How does a small helical protein grip a surface where greasy side chains lie among charged ones? That is the problem posed by an HPt domain-containing protein from Arthrobacter, whose helices present methionine, leucine, isoleucine and phenylalanine alongside acids and bases that are costly to bury without a partner.

Target sequence: MSDRRISLSLVSVGTLRELSNQMGPDVCRQFVGNYMEMWDGRYSKLVSTLHMQDYPAALDVVLSIKISSHMAGADRLAKLAQHAEQLVHKQDQGGLVSMLESFRKCGEDTLHQLEQALPNV

The starting minibinder has 79 residues: MMEKILDLGEEIKKAIENIEKMSLEEAKKKLKKIFLKHTKLGKEMEENGGSTEEFIEFYRVFILFEEFQKMVKKKDEKN

A model of the two together, with the target as the first chain:
């Protein structure tokens, strides 16, 4: 119930459960833990590359977010990254800057859901 | 880096082609090994920097991994 205040599912519990069943819970926890540890760096790099209008570097960060989020079952964050990828190709600075709060909120909520899921993997 | 990514992609394609000849235990072990290799490559790209083409191919290889993962799951469900 508490997880529902996020408008759509941020993390696919099925993806994480399947990963744990196939790889073992220790591997799954290590993978998810690494994902959570890297988020602040990824978000900070996104902010800095967009501030500098360095679109080649921003594209790399957005792709990193999209791929890692897909792997972790963080579907909402992966979709945000996919949208940002399109905006980077258009060099839509205003659109990209306007997405930063969404990335921040979604990332924080995603990490919260991942942290709550870890004991049950 | 691109060579390592492409090599992993080929490893997955071969695993997909051979899954009917694998025991369930062999398939599960292969799936885990591939996942760990992919994760290690991802960490390496984050640390050393990867080109856009490398990130795109890295993602394509993960899609192949997901295909193999589904096949192993289906094989497991038959047992």
């Amino acid at each position: 119930m508490s997880d529902r205040r996020i408008s759509l599912s941020l993390v696919s519990v099925g993806t994480l459960r399947e990963l744990s069943n196939q790889m073992g819970p220790d591997v799954c926890r290590q993978f998810v833990g690494n994902y959570m540890e890297m988020w602040d760096g990824r978000y900070s790099k996104l902010v800095s590359t967009l501030h500098m209008q360095d679109y080649p570097a921003a594209l790399d960060v957005v792709l990193s977010i999209k791929i890692s989020s897909h792997m972790a079952g963080a579907d909402r964050l992966a979709k945000l990254a996919q949208h940002a990828e399109q905006l980077v190709h258009k060099q839509d600075q205003g659109g990209l800057v306007s997405m930063l709060e969404s990335f921040r909120k979604c990332g924080e909520d995603t990490l919260h859901q991942l942290e709550q899921a870890l004991p049950n993997v | 880096m691109m060579e390592k990514i492409l090599d992993l992609g080929e490893e997955i394609k071969k695993a997909i082609e051979n899954i009917e000849k694998m025991s369930l235990e062999e398939a599960k072990k292969k799936l885990k090994k591939i996942f760990l290799k992919h994760t290690k490559l991802g960490k390496e790209m984050e640390e050393n920097g990867g080109s856009t083409e490398e990130f795109i191919e890295f993602y394509r290889v993960f899609i192949l991994f997901e295909e193999f993962q589904k096949m192993v799951k289906k094989k497991d469900e038959k047992n």

All structures here are predicted, and every verdict on binding is computed from them rather than measured. Each mutant is built from, and compared with, the best design so far, the incumbent. Residues belong to the binder unless marked as the target's.

## Mutant 1: positions 28, 38, 43 and 49

Q: His38, on helix 2, rests against target Met71, while Lys28, Lys43 and Gly49 make no lasting contact. What happens with Lys28 to Arg, His38 to Phe, Lys43 to Asn and Gly49 to Asn together?

A: Predicted affinity increases greatly, and this becomes the incumbent. Phe38 meets target Ile67 as well as Met71, the asparagines only graze the target, and Arg28 finds no steady partner. Among other shifts, Phe35 reaches target Met71, and Tyr59 trades target His70 for Lys66. Better nonpolar packing may be responsible, but no single substitution can take the credit.

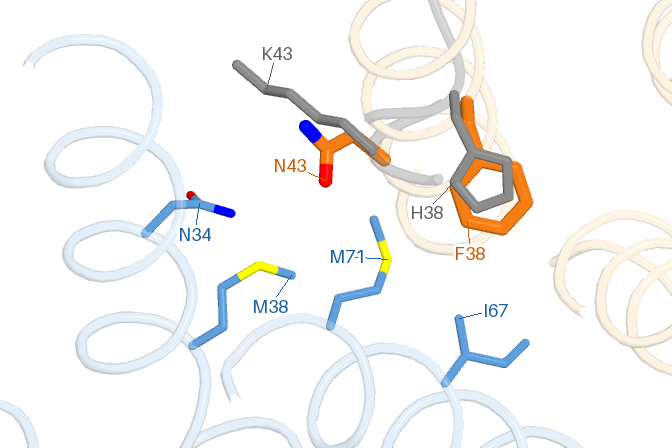
His38 to Phe and Lys43 to Asn, with old side chains gray, new ones orange, and target Asn34, Met38, Ile67 and Met71 blue. Throughout, dashed lines are the polar contacts of just the one model drawn; only those that persist from model to model count as bonds in the text.

## Mutant 2: position 55

Q: Phe55, on helix 3, lies against target Asp60. How does Phe55 to Leu fare?

A: It is computed to be highly unfavorable. The binder cannot be placed reliably, hinting that leucine is a poor stand-in for the broad ring.

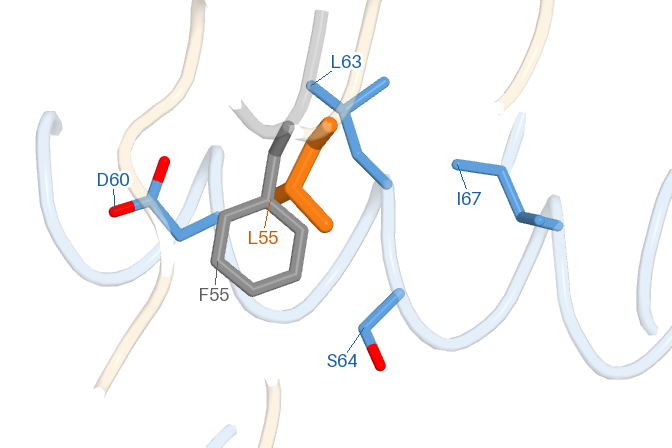
Phe55 to Leu, with target Asp60, Leu63, Ser64 and Ile67.

## Mutant 3: position 32

Q: Lys32, on helix 2, leans on target Met23 and hydrogen-bonds to its backbone. What does Lys32 to Glu do?

A: Predicted affinity decreases sharply, leaving the binding geometry uncertain. A likely reason is that glutamate cannot donate a hydrogen bond to a backbone carbonyl.

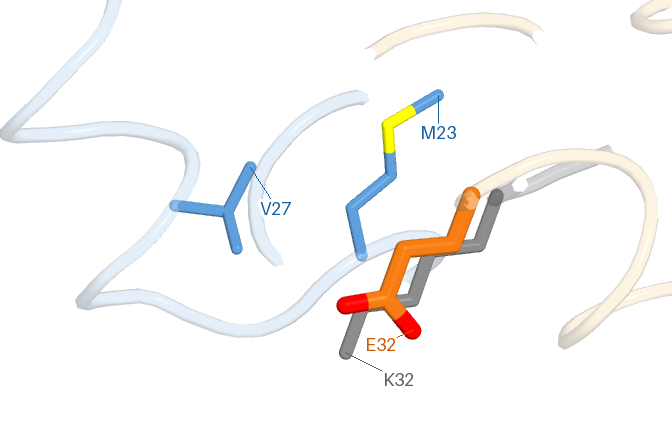
Lys32 to Glu, with target Met23 and Val27.

## Mutant 4: position 55

Q: Back at the ring beside target Asp60, what about Phe55 to Ile?

A: This is expected to reduce affinity greatly. Ile55 touches target Asp60 and Leu63, and some contacts appear elsewhere, but Thr52 loses its hydrogen bond to the backbone of target Pro56. Together with leucine, this suggests that shape matters beyond greasiness.

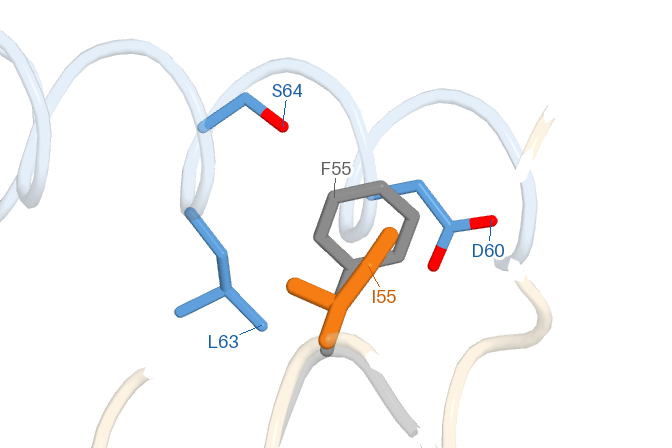
Phe55 to Ile, with target Asp60, Leu63 and Ser64.

## Mutant 5: position 59

Q: Tyr59, on helix 3, sits against target Lys66 and Ile67. What follows from Tyr59 to Leu?

A: It is predicted to be very damaging, and no dependable complex emerges. A purely nonpolar side chain may be a poor neighbor for the target's lysine.

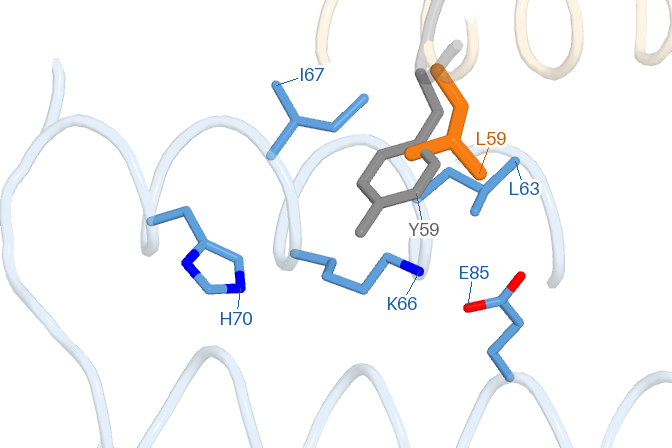
Tyr59 to Leu, with target Leu63, Lys66, Ile67, His70 and Glu85.

## Mutant 6: position 32

Q: Lys32 to Arg keeps the positive charge beside target Met23. How does it compare?

A: It is computed to be strongly unfavorable. Arg32 still touches target Met23, but the backbone hydrogen bond is gone, suggesting that lysine's geometry matters and charge alone is insufficient.

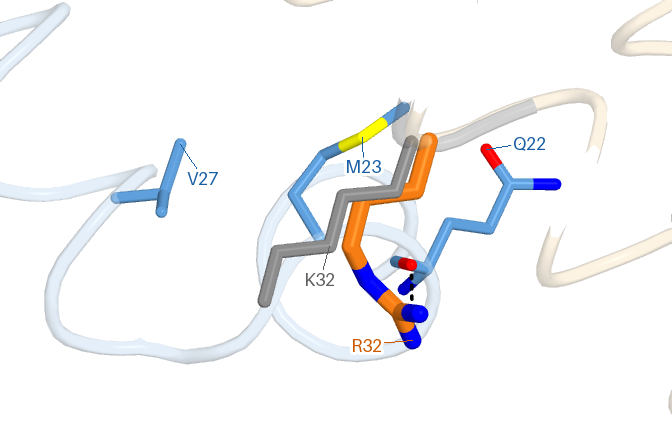
Lys32 to Arg, with target Gln22, Met23 and Val27.

## Mutant 7: positions 35, 36, 38 and 58

Q: Phe35 nestles among target Leu19, Met23, Val27, Phe31 and Met71, and Leu36 brushes target Val27. Phe38 covers target Ile67 and Met71, sharing the former with Phe58. What of Phe35 to Arg, Leu36 to Val, Phe38 to Trp and Phe58 to Trp?

A: Predicted affinity decreases steeply, with no trustworthy placement. A charge in the greasy patch or crowding by tryptophans could be responsible, but their effects cannot be separated.

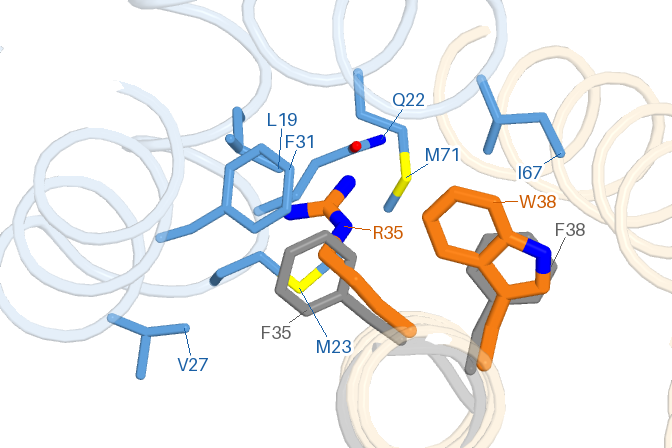
Phe35 to Arg and Phe38 to Trp, overlaid on the earlier design's pose, with target residues including Met23, Phe31, Ile67 and Met71.

## Mutant 8: position 73

Q: Lys73, late in helix 3, lies along target Glu18. What does Lys73 to Tyr bring?

A: It is expected to reduce affinity substantially. The new contacts are uncertain, but losing a positive charge near that glutamate is a plausible cost.

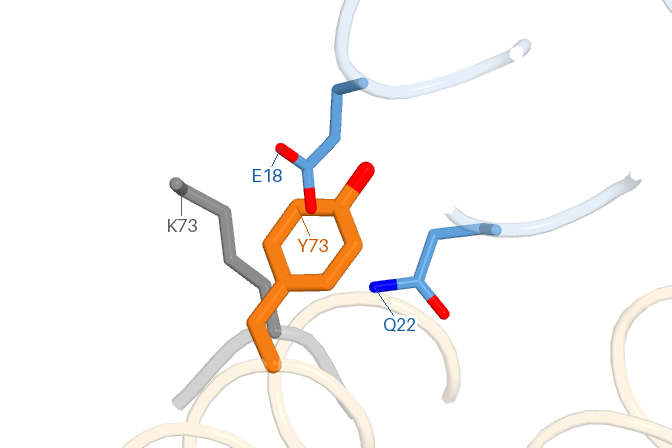
Lys73 to Tyr, with target Glu18 and Gln22.

## Mutant 9: position 35

Q: Phe35 projects from helix 2 into the nonpolar cluster around target Met23 and Phe31. How does Phe35 to Leu fare?

A: It is predicted to be severely damaging, and the binder finds no convincing position. Leucine probably fills too little of the space.

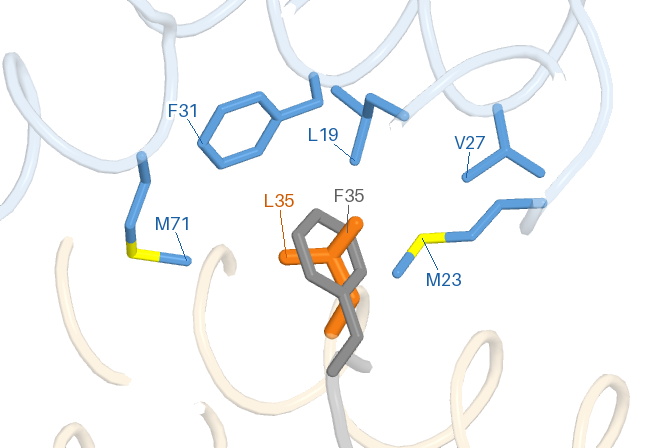
Phe35 to Leu, with target Leu19, Met23, Val27, Phe31 and Met71.

## Mutant 10: position 39

Q: Thr39, on helix 2, touches target Phe31. What happens with Thr39 to Asp?

A: Predicted affinity decreases greatly. No reliable arrangement emerges, perhaps because a carboxylate would have to shed water beside a nonpolar ring.

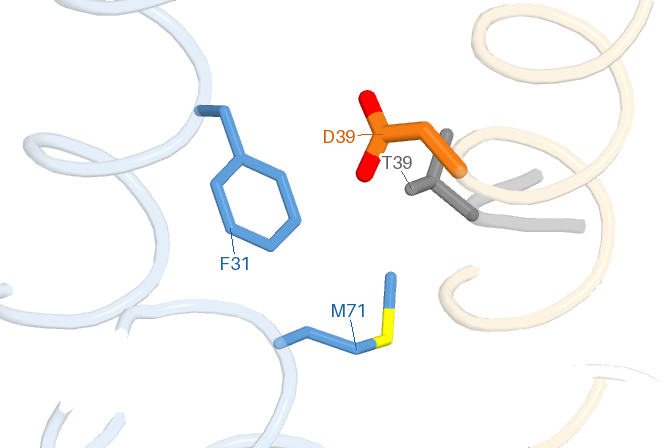
Thr39 to Asp, with target Phe31 and Met71.

## Mutant 11: position 35

Q: In the cluster around target Met23 and Phe31, what does Phe35 to Ile do?

A: This is computed to be very unfavorable, with the docking unresolved. As with leucine, hydrophobicity apparently cannot replace the ring's size and flatness.

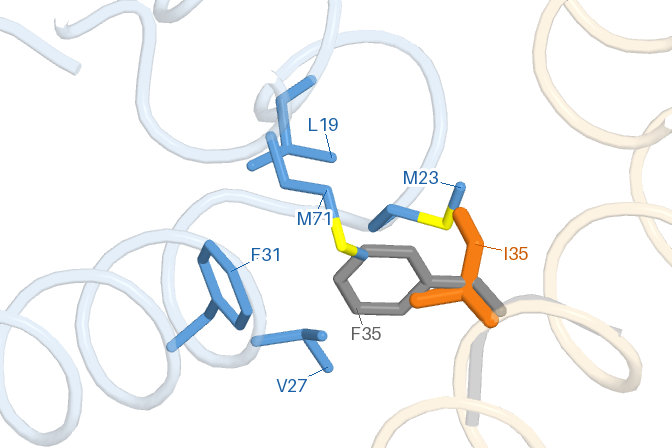
Phe35 to Ile, overlaid on the earlier design's pose, with target Leu19, Met23, Val27, Phe31 and Met71.

## Mutant 12: position 58

Q: Phe58, on helix 3, presses against target Ile67. What about Phe58 to Glu?

A: It is expected to reduce affinity, though less drastically than the preceding mutants. Glu58 still reaches target Ile67, but a charged group is presumably poorer company for that hydrocarbon.

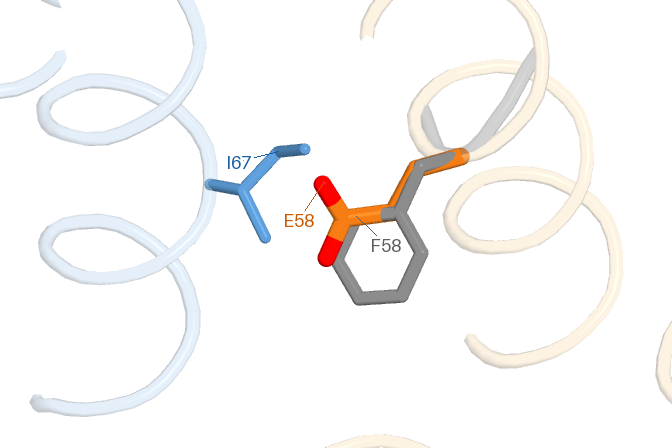
Phe58 to Glu, with target Ile67.

## Mutant 13: positions 31, 32, 59 and 66

Q: Leu31 touches target Gln22 and Met23, Lys32 bonds to target Met23, Tyr59 meets target Lys66 and Ile67, and Glu66 skims target His70. How do Leu31 to Phe, Lys32 to Arg, Tyr59 to Arg and Glu66 to Phe combine?

A: They are predicted to be highly damaging, yielding no credible complex. Arg32 is already unfavorable alone, and Arg59 might repel target Lys66, but each substitution's share is unknown.

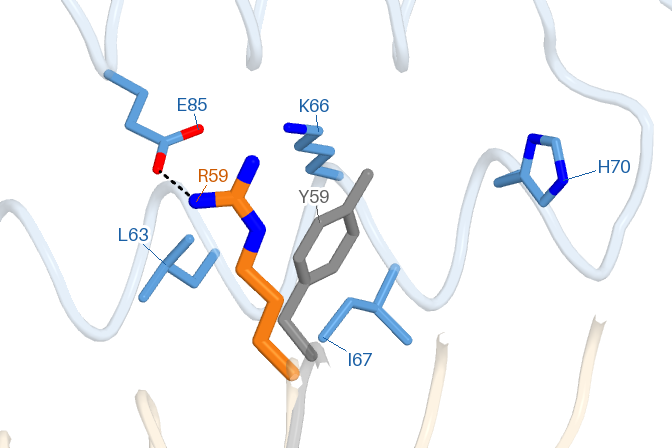
Tyr59 to Arg, with target Leu63, Lys66, Ile67, His70 and Glu85.

## Mutant 14: position 49

Q: Asn49, in the loop between helices 2 and 3, grazes target Lys45. What does Asn49 to Thr do?

A: It is expected to enhance affinity greatly, and joins the incumbent. Thr49 has no steady target partner, so the contacts do not explain the gain.

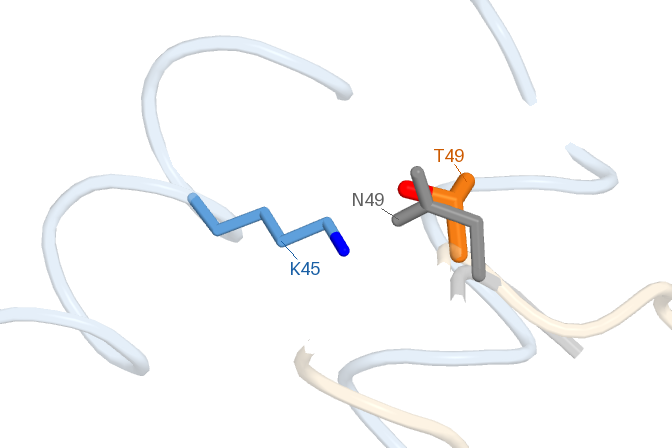
Asn49 to Thr, with target Lys45.

## Mutant 15: position 59

Q: Tyr59 still lies against target Lys66 and Ile67. How does Tyr59 to Asp fare?

A: It is predicted to be advantageous and is carried forward. Asp59 forms a salt bridge with target Lys66 and touches target Leu63 and Ile67, while Ile56 gains contact with target Leu59. That bridge, unavailable to leucine or arginine, probably outweighs repulsion from nearby target Glu85.

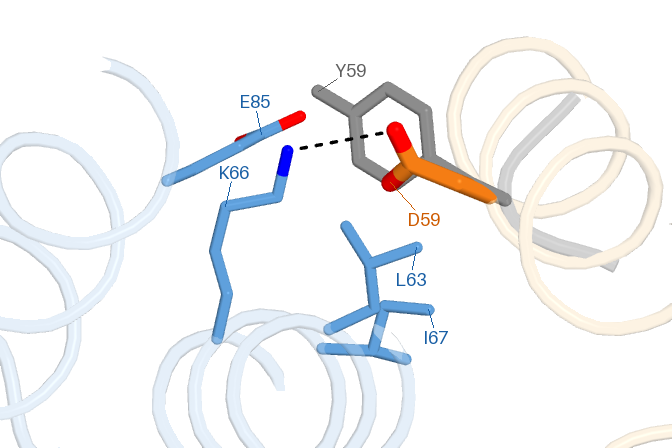
Tyr59 to Asp, with target Leu63, Lys66, Ile67 and Glu85.

## Mutant 16: position 17

Q: Glu17, on helix 1, has no lasting target contact. What follows from Glu17 to Lys?

A: Predicted affinity is essentially unchanged, and the incumbent stays. Lys17 also lies away from the interface, which likely explains the indifference.

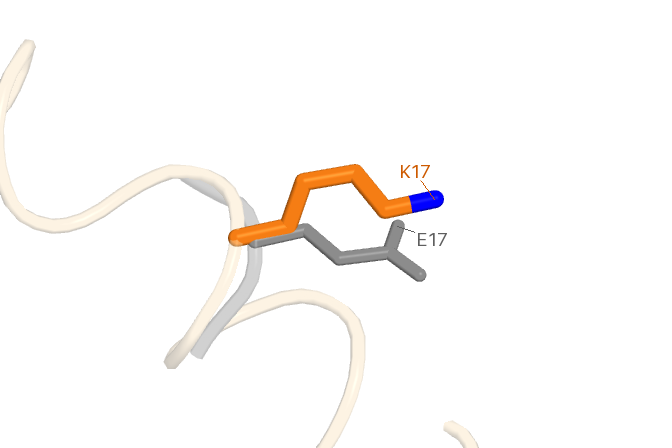
Glu17 to Lys, with no target residue near enough to draw.

## Mutant 17: position 50

Q: Gly50, in the loop, lightly brushes target Asp60. What about Gly50 to Ala?

A: It is predicted to be tolerated, without a clear gain, and is not kept. The contact remains glancing, so the added methyl seems to contribute little.

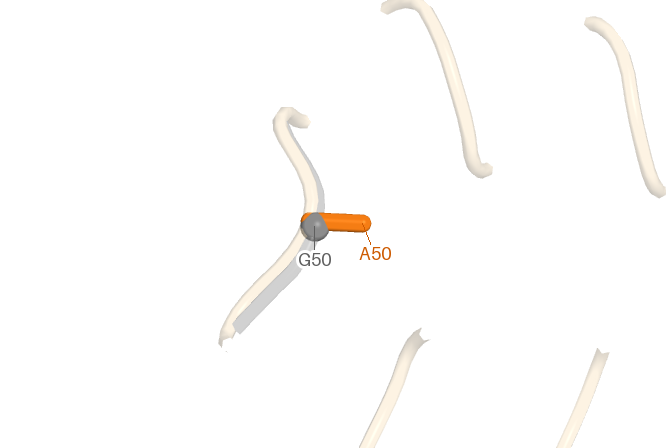
Gly50 to Ala, with no target residue near enough to draw.

## What this target wants

The best design is mutant 15, with predicted affinity far above the start and a confidently modelled interface. It carries Arg28, Phe38, Asn43, Thr49 and Asp59.

Final sequence: MMEKILDLGEEIKKAIENIEKMSLEEARKKLKKIFLKFTKLGNEMEENTGSTEEFIEFDRVFILFEEFQKMVKKKDEKN

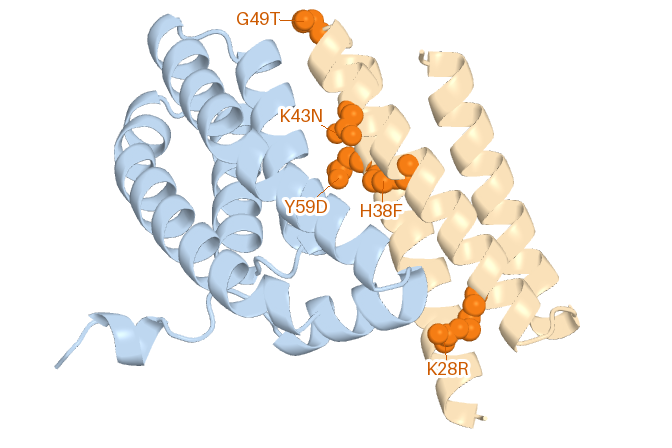
The final complex, with the target pale blue, the binder pale orange, and side chains that differ from the start as orange spheres.

The predictions favor an aromatic core on helices 2 and 3: Phe35 in the cluster around target Met23 and Phe31, Phe55 against target Asp60, and Phe58 on target Ile67. Phe38 and Phe62 cover target Ile67 and Met71, though neither is tested alone.

Around that core, they favor specific polar partners: Lys32 for the backbone of target Met23, Asp59 for target Lys66, and Lys73 near target Glu18. Threonine is preferred to asparagine at loop position 49, for reasons that remain unclear.

They argue against replacing the rings at 35 and 55 with leucine or isoleucine, placing acids at 32, 39 or 58, and using leucine at 59 or tyrosine at 73. Even arginine is a poor substitute for Lys32 in these models.